# Nanobody swaps against nucleoid-associated protein EVA72_01815

Target sequence: MASIGKLMKQAAKMQQQMQEAQAQLADKVVEASSGGGAVKVSATCDGAVKSIKIDPDAVDADDISMLEDMVLGAVNQALEKGRETQASEMGKLTGGAGGMGLPGF

Starting nanobody, numbered sequentially along the chain: QVQLQESGGGLVQAGGSLRLSCAASRSDFSIGLANWYRQPPGMQRELVATIFSRGKTKYADSVKGRFTISRDRARNTVYLQMNSLKPEDTGVYYCNAFLKSGLTGRTYEYWGQGTQVTVSS

Structure prediction before any mutation:
Amino acid sequence: MASIGKLMKQAAKMQQQMQEAQAQLADKVVEASSGGGAVKVSATCDGAVKSIKIDPDAVDADDISMLEDMVLGAVNQALEKGRETQASEMGKLTGGAGGMGLPGF
Amino acid sequence: QVQLQESGGGLVQAGGSLRLSCAASRSDFSIGLANWYRQPPGMQRELVATIFSRGKTKYADSVKGRFTISRDRARNTVYLQMNSLKPEDTGVYYCNAFLKSGLTGRTYEYWGQGTQVTVSS
């Protein structure tokens, strides 16, 4: 009975920590660029594109395809960084839990 | 298909000069926005210089006043003139450019293979 109560308290703590980490990922912002900084994109680590900033010097009305490729590349890179950050942050929680005899979670 | 071909790397003493070239392998592609990056030994790739389609240039602070990026549209080539070289400039230099196809009119990003620059003290 007492060991069951300890297990439930430990499980509730871990669930709370994971919920807080997931919520914090929505507020965590990453940035990527393309064209040597000509296009900069920010995104949240839960996959929302937050901003796109374009250097006016990169705009050539005779070649919009270049701008499209730069934007696409920067967006995809920002979203990938967000996924990598998400994986890293969740790995820290499993590493902490692994220190209590649960390796790799 | 089309490739970027870098040349002009090598070994040079500190204070010396090198000129890197980056050419599109096909004449039916044209170079627009182009960059030079470098990767020092054991470090991440870093931007060195940019030339925009309309000719404006930008430089990393560490190379301002020493390096000049330029483009020769007739030769379909981008250059990096590197003067007053320092040992810290040692690394693999990569050309990166947006190439417009003369056939389709579409523009895509390409990378060169890299050329080694070694600056001895």

The site on EVA72_01815 combined a glycine-rich turn (G35–G37), an acidic stretch (D55, D57, D60, D62, D63) and a helical face bearing S65, M66, D69 and M70. Every structure and binding outcome here came from computation, and none from measurement. Each variant was built on and compared with the working design, the best one so far.

## S53Y and K58Y

In the binder's CDR2, S53 grazed target D60 and M66, while K58 formed a salt bridge with target D55. The double swap ranked far worse and yielded no reliable pose. Crowding at 53 or the missing lysine charge could have been responsible.

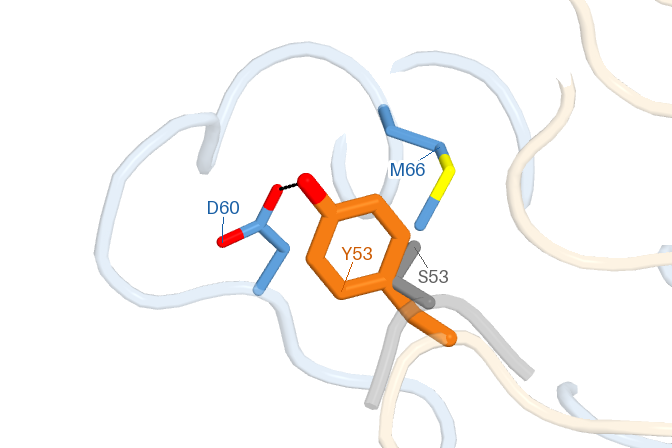
S53Y near target D60 and M66, with the old side chain gray, the new one orange and target residues blue. Only one of the repeated predictions is pictured each time, with dashes for its possible hydrogen bonds; the description keeps to bonds found in a majority of the models.

## L33S and N35A

In CDR1, L33 rested against target G35 and M66, and N35 brushed target G35 and G36. The pair was predicted to be helpful and entered the working design. Both smaller residues made only faint contact, but binder T50 gained a hydrogen bond to the target's G36 backbone, and binder F52 reached target A38. Trimming CDR1 may have let CDR2 settle closer, though neither swap could be credited separately.

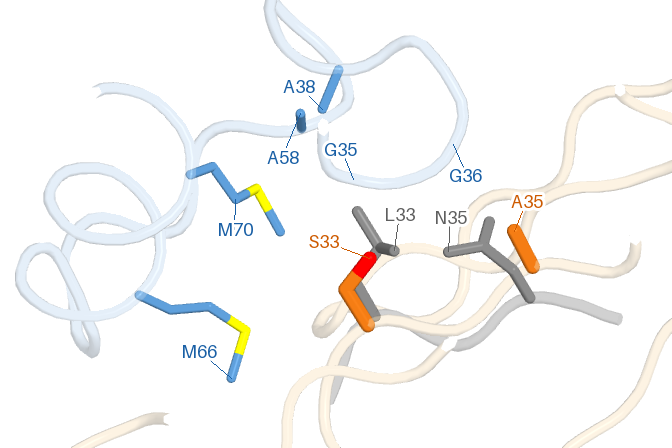
L33S and N35A with target G35, G36, A38, M66 and M70.

## S33D and F98Q

Binder S33 lightly touched target G35, M66 and M70, and F98 in CDR3 lay against those three and D69. Predicted affinity was lower with these swaps. Both new side chains contacted just G35 and M70. A carboxylate beside methionine on an acidic target was a plausible liability, but the effects were not separated.

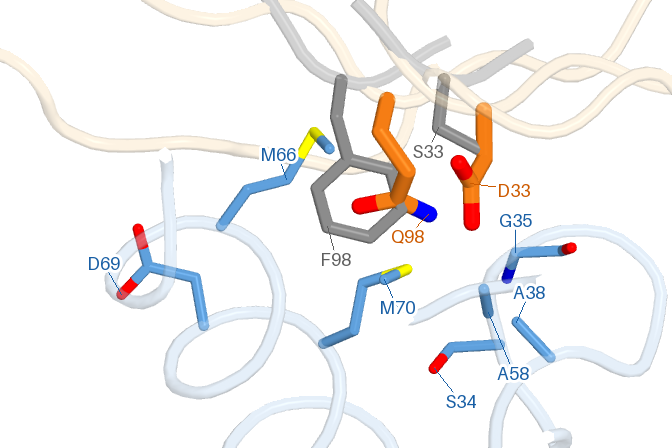
S33D and F98Q with target G35, M66, D69 and M70.

## S33K and S53T

Both binder serines sat at the margins of target M66. Replacing them was predicted to destabilize the complex greatly. K33 pressed against target M66 and M70, T53 hydrogen-bonded to target D63, and the pose shifted, costing binder T50 its hold on target G36. Added bulk probably displaced the nanobody.

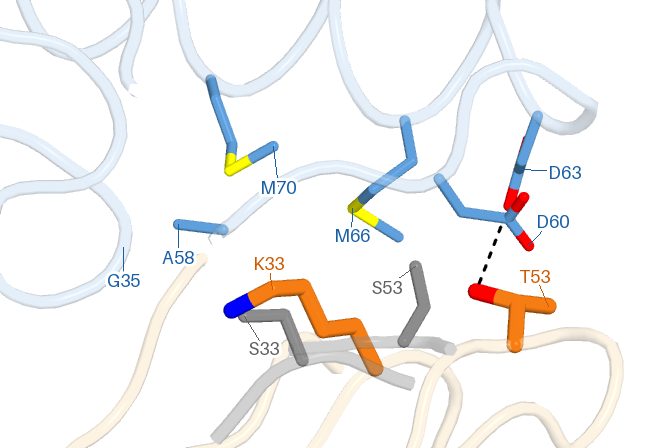
S33K and S53T with target G35, D60, D63, M66 and M70.

## R54H

R54 in CDR2 leaned on target D60. Histidine ranked about the same and was not adopted. It kept that contact and hydrogen-bonded to the target backbone at D57 and V59, suggesting that arginine's charge was dispensable here.

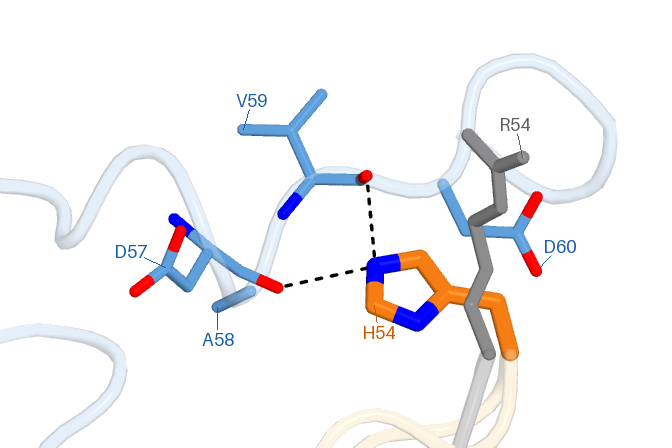
R54H with target D57, V59 and D60.

## F52L

The ring of binder F52 covered target A38, D55, D57 and A58. Leucine was predicted to be very harmful. No dependable pose emerged, perhaps because the smaller, branched side chain could not replace a broad, flat surface.

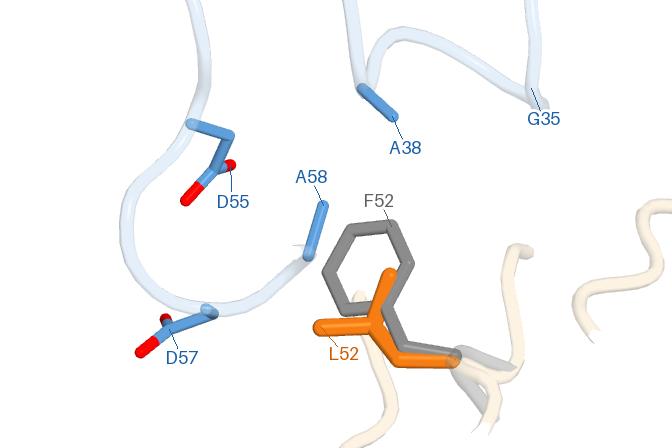
F52L laid onto the earlier design's pose, with target A38, D55, D57 and A58.

## F52W

The same phenylalanine, spanning target A38, D55, D57 and A58, became tryptophan. Predicted affinity was higher, and W52 joined the working design. It preserved all four contacts and added a hydrogen bond to the target's G35 backbone, although binder K58 lost a salt bridge to target D57. The indole probably suited this spot by combining an aromatic face with an NH donor that phenylalanine lacks.

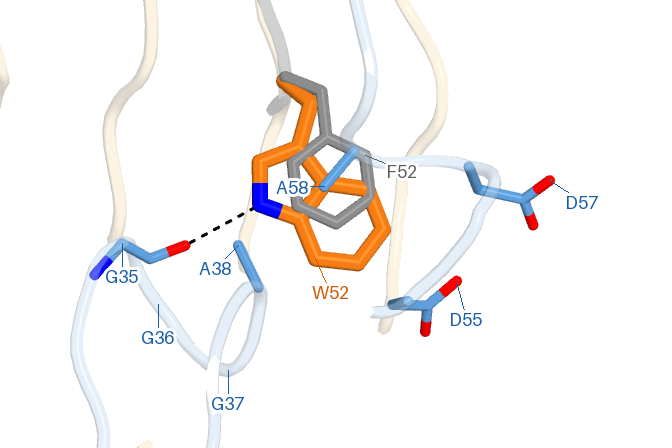
F52W with target G35, A38, D55, D57 and A58.

## F98Q

Binder F98 still lay across target G35, M66, D69 and M70. Glutamine was predicted to be harmless but no better, so phenylalanine stayed. Q98 retained G35 and M70, while binder T107 picked up target D69, possibly compensating. This pointed to S33D as the earlier liability, though that variant had lacked W52.

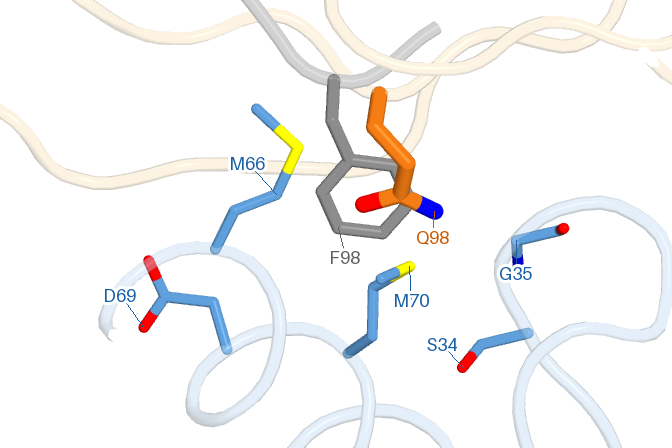
F98Q with target G35, M66, D69 and M70.

## F98H

Histidine replaced the binder's F98 ring over target G35, M66, D69 and M70. The ranking hardly moved, and the swap was left out. H98 touched only the two methionines, so the full set of contacts appeared unnecessary.

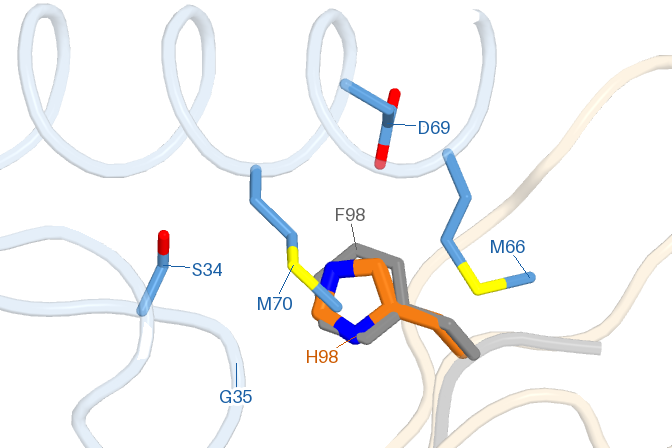
F98H with target G35, M66, D69 and M70.

## N96T and T107M

In CDR3, N96 skimmed target G36 and T107 rested on target M66. Together the swaps ranked worse. T96 had no stable target contact, M107 added packing and a backbone hydrogen bond at target D69, and binder K100 lost its salt bridge to target D63. These mixed changes did not reveal which swap hurt.

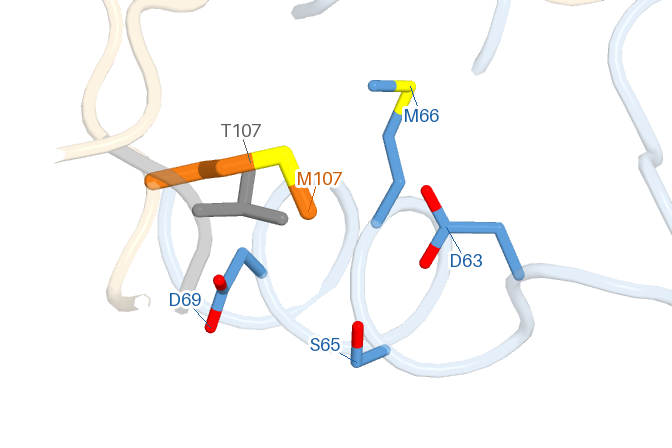
T107M with target D63, S65, M66 and D69.

## T50V and R54S

Binder T50 sat against target G36 and hydrogen-bonded to its backbone, while R54 touched target D60. Predicted affinity fell sharply. The nanobody adopted a different pose, with V50 on target M66 and S54 bonded to target D63. Valine resembles threonine without its hydroxyl, so the lost backbone bond was a likely cause, though R54S may have contributed.

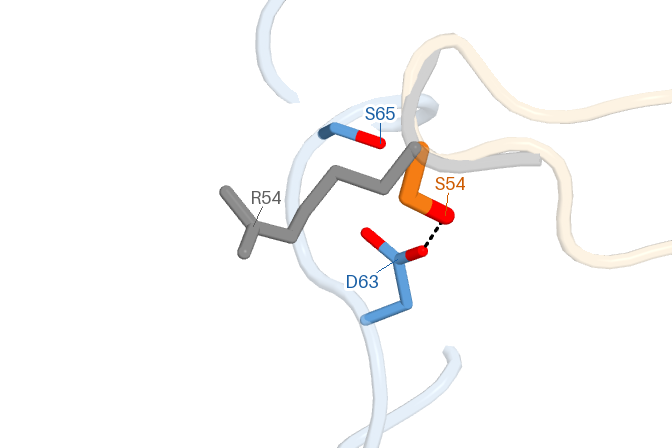
R54S with target D63 and S65, the old binder laid onto the new pose.

## R54Q and F98W

Binder R54 contacted target D60, and F98 bridged target G35 and the helical face. This variant ranked level with the working design, which was retained. Q54 kept D60 and bonded to the target's D57 backbone, while W98 lay on target S34, D69 and M70. Both positions seemed to accept substitutes.

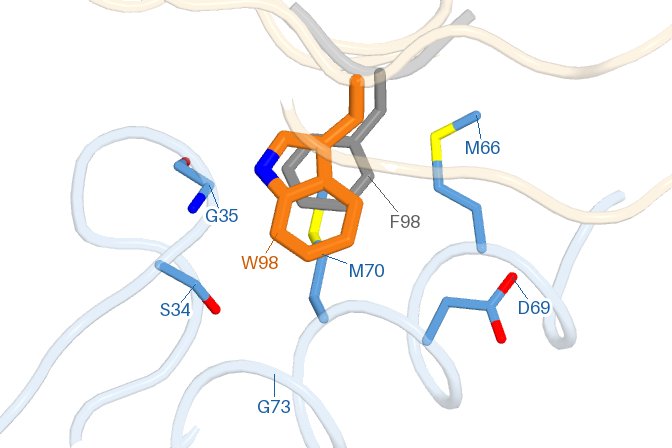
F98W with target S34, G35, M66, D69 and M70.

## S33I and K56G

Binder S33 only skirted target G35, M66 and M70, whereas K56 in CDR2 lay along target D57. The combination was predicted to be strongly destabilizing. I33 packed against all three neighbors, glycine at 56 made no lasting contact, and binder F98 lost target D69. Crowding at 33 and removal of a lysine beside an aspartate could both have mattered.

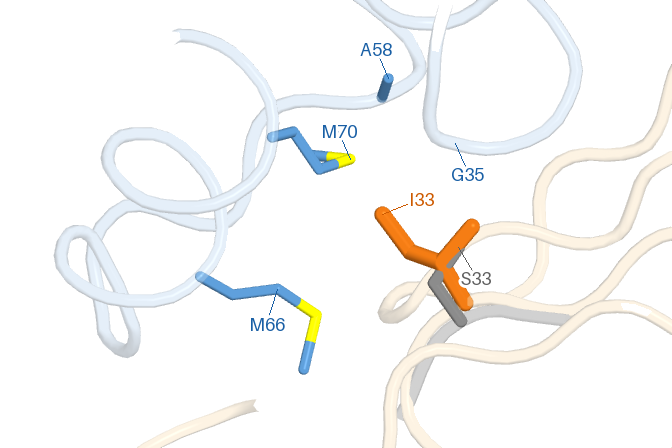
S33I with target G35, M66 and M70.

## F98W

Binder F98, on target G35, M66, D69 and M70, was enlarged with no accompanying swap. Predicted affinity was essentially unchanged, and F98 remained. Tryptophan kept all those contacts except M66, so extra ring area apparently offered little.

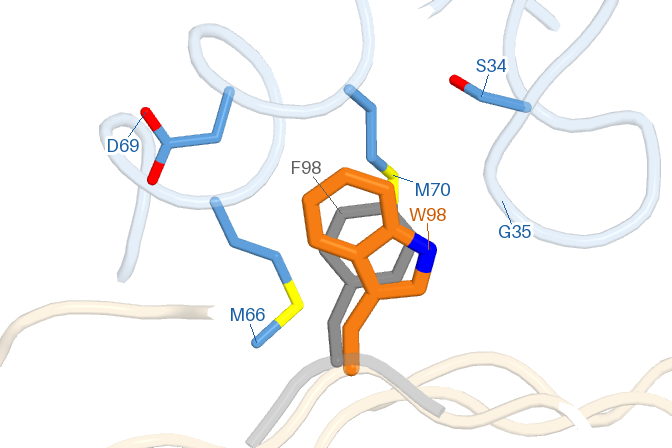
F98W with target G35, M66, D69 and M70.

## F98R

Arginine brought a positive charge to where binder F98 met target G35, M66, D69 and M70. It was predicted to be harmless, without earning a place. R98 packed against D69 and M70 but formed no salt bridge, which may explain why the charge gave no advantage.

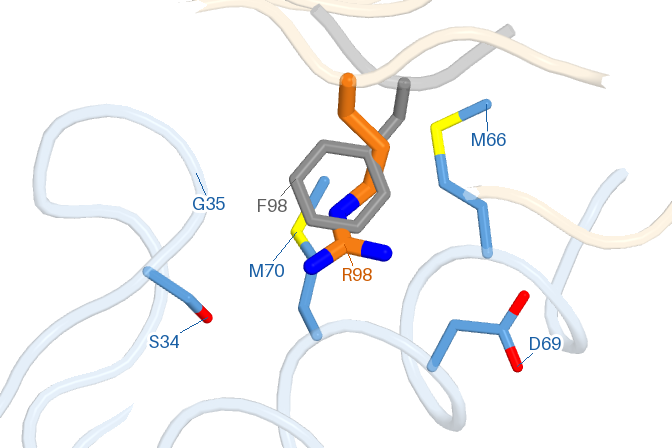
F98R with target G35, M66, D69 and M70.

## S33I

Binder S33, in light contact with target G35, M66 and M70, was the only residue changed. Isoleucine ranked worse. It packed more fully on all three, yet binder F98 again lost target D69, suggesting that bulk here disturbed the surrounding fit. The steeper drop with K56G included implied that the lysine also contributed.

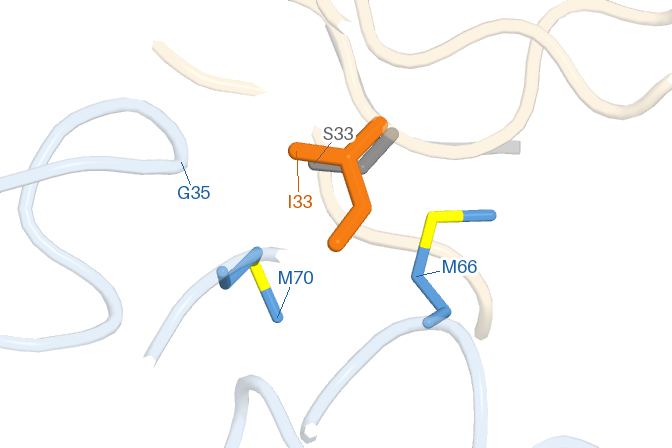
S33I with target G35, M66 and M70.

## K58Q and N96D

Binder K58 paired with target D55, and N96 just reached target G36. The swaps were predicted to be harmful. Q58 only grazed D55, D96 made faint contact with target G35 and G36, and binder K100 lost its bridge to target D63. Both swaps made the nanobody more negative, probably a poor match for this acidic site.

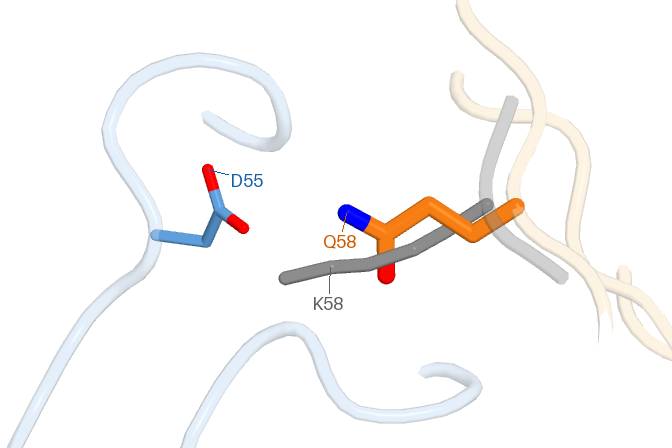
K58Q with target D55.

## T107Y

Binder T107 packed only against target M66. Tyrosine was predicted to stabilize the complex and was carried forward. Y107 lay across target D63, S65, M66 and D69, with a hydrogen bond to D63 and a backbone hydrogen bond to D69. Its broad ring and polar tip seemingly outweighed the loss of binder F98's contacts with target M66 and D69 and of binder K100's bridge to target D63.

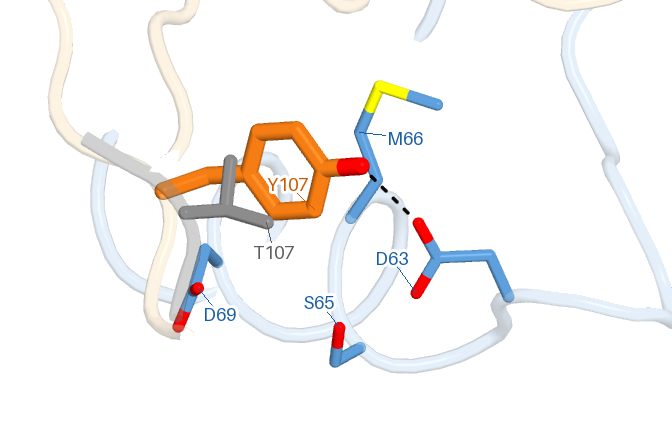
T107Y with target D63, S65, M66 and D69.

## The design with L33S, N35A, F52W and T107Y

This was the best design overall. It ranked far better than the start, with a moderately confident predicted interface.

Final sequence: QVQLQESGGGLVQAGGSLRLSCAASRSDFSIGSAAWYRQPPGMQRELVATIWSRGKTKYADSVKGRFTISRDRARNTVYLQMNSLKPEDTGVYYCNAFLKSGLTGRYYEYWGQGTQVTVSS

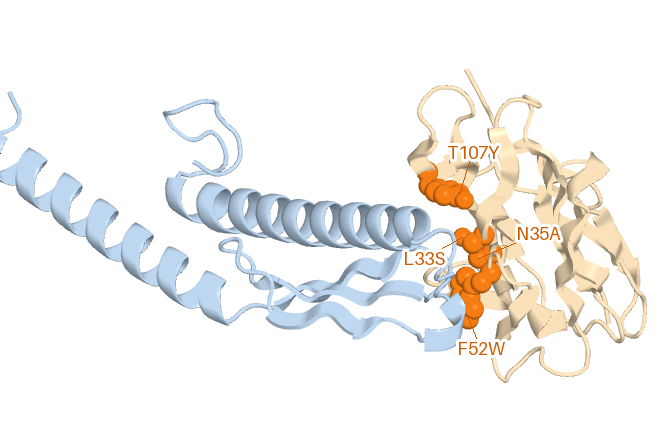
The final complex, with the target pale blue, the binder pale orange and side chains that differ from the start as orange spheres.

## What the predictions favored at this site

The predictions favored two aromatics able to form hydrogen bonds: binder W52 between the target's glycine turn and D55–A58, and binder Y107 along target D63–D69. They also favored a small residue at binder position 33, where serine arrived together with A35.

Binder T50, bonded to the target's G36 backbone, and lysines K56 and K58, paired with target D57 and D55, looked worth keeping, as did the small S53 by target D60. That evidence came from double swaps and was less certain. Binder position 98 tolerated aromatic, polar and basic residues, and position 54 accepted histidine or glutamine, all without predicted gain.

The models argued against leucine at binder position 52, bulk at 33 and, more tentatively, added negative charge. Extra contacts alone did not ensure higher predicted affinity.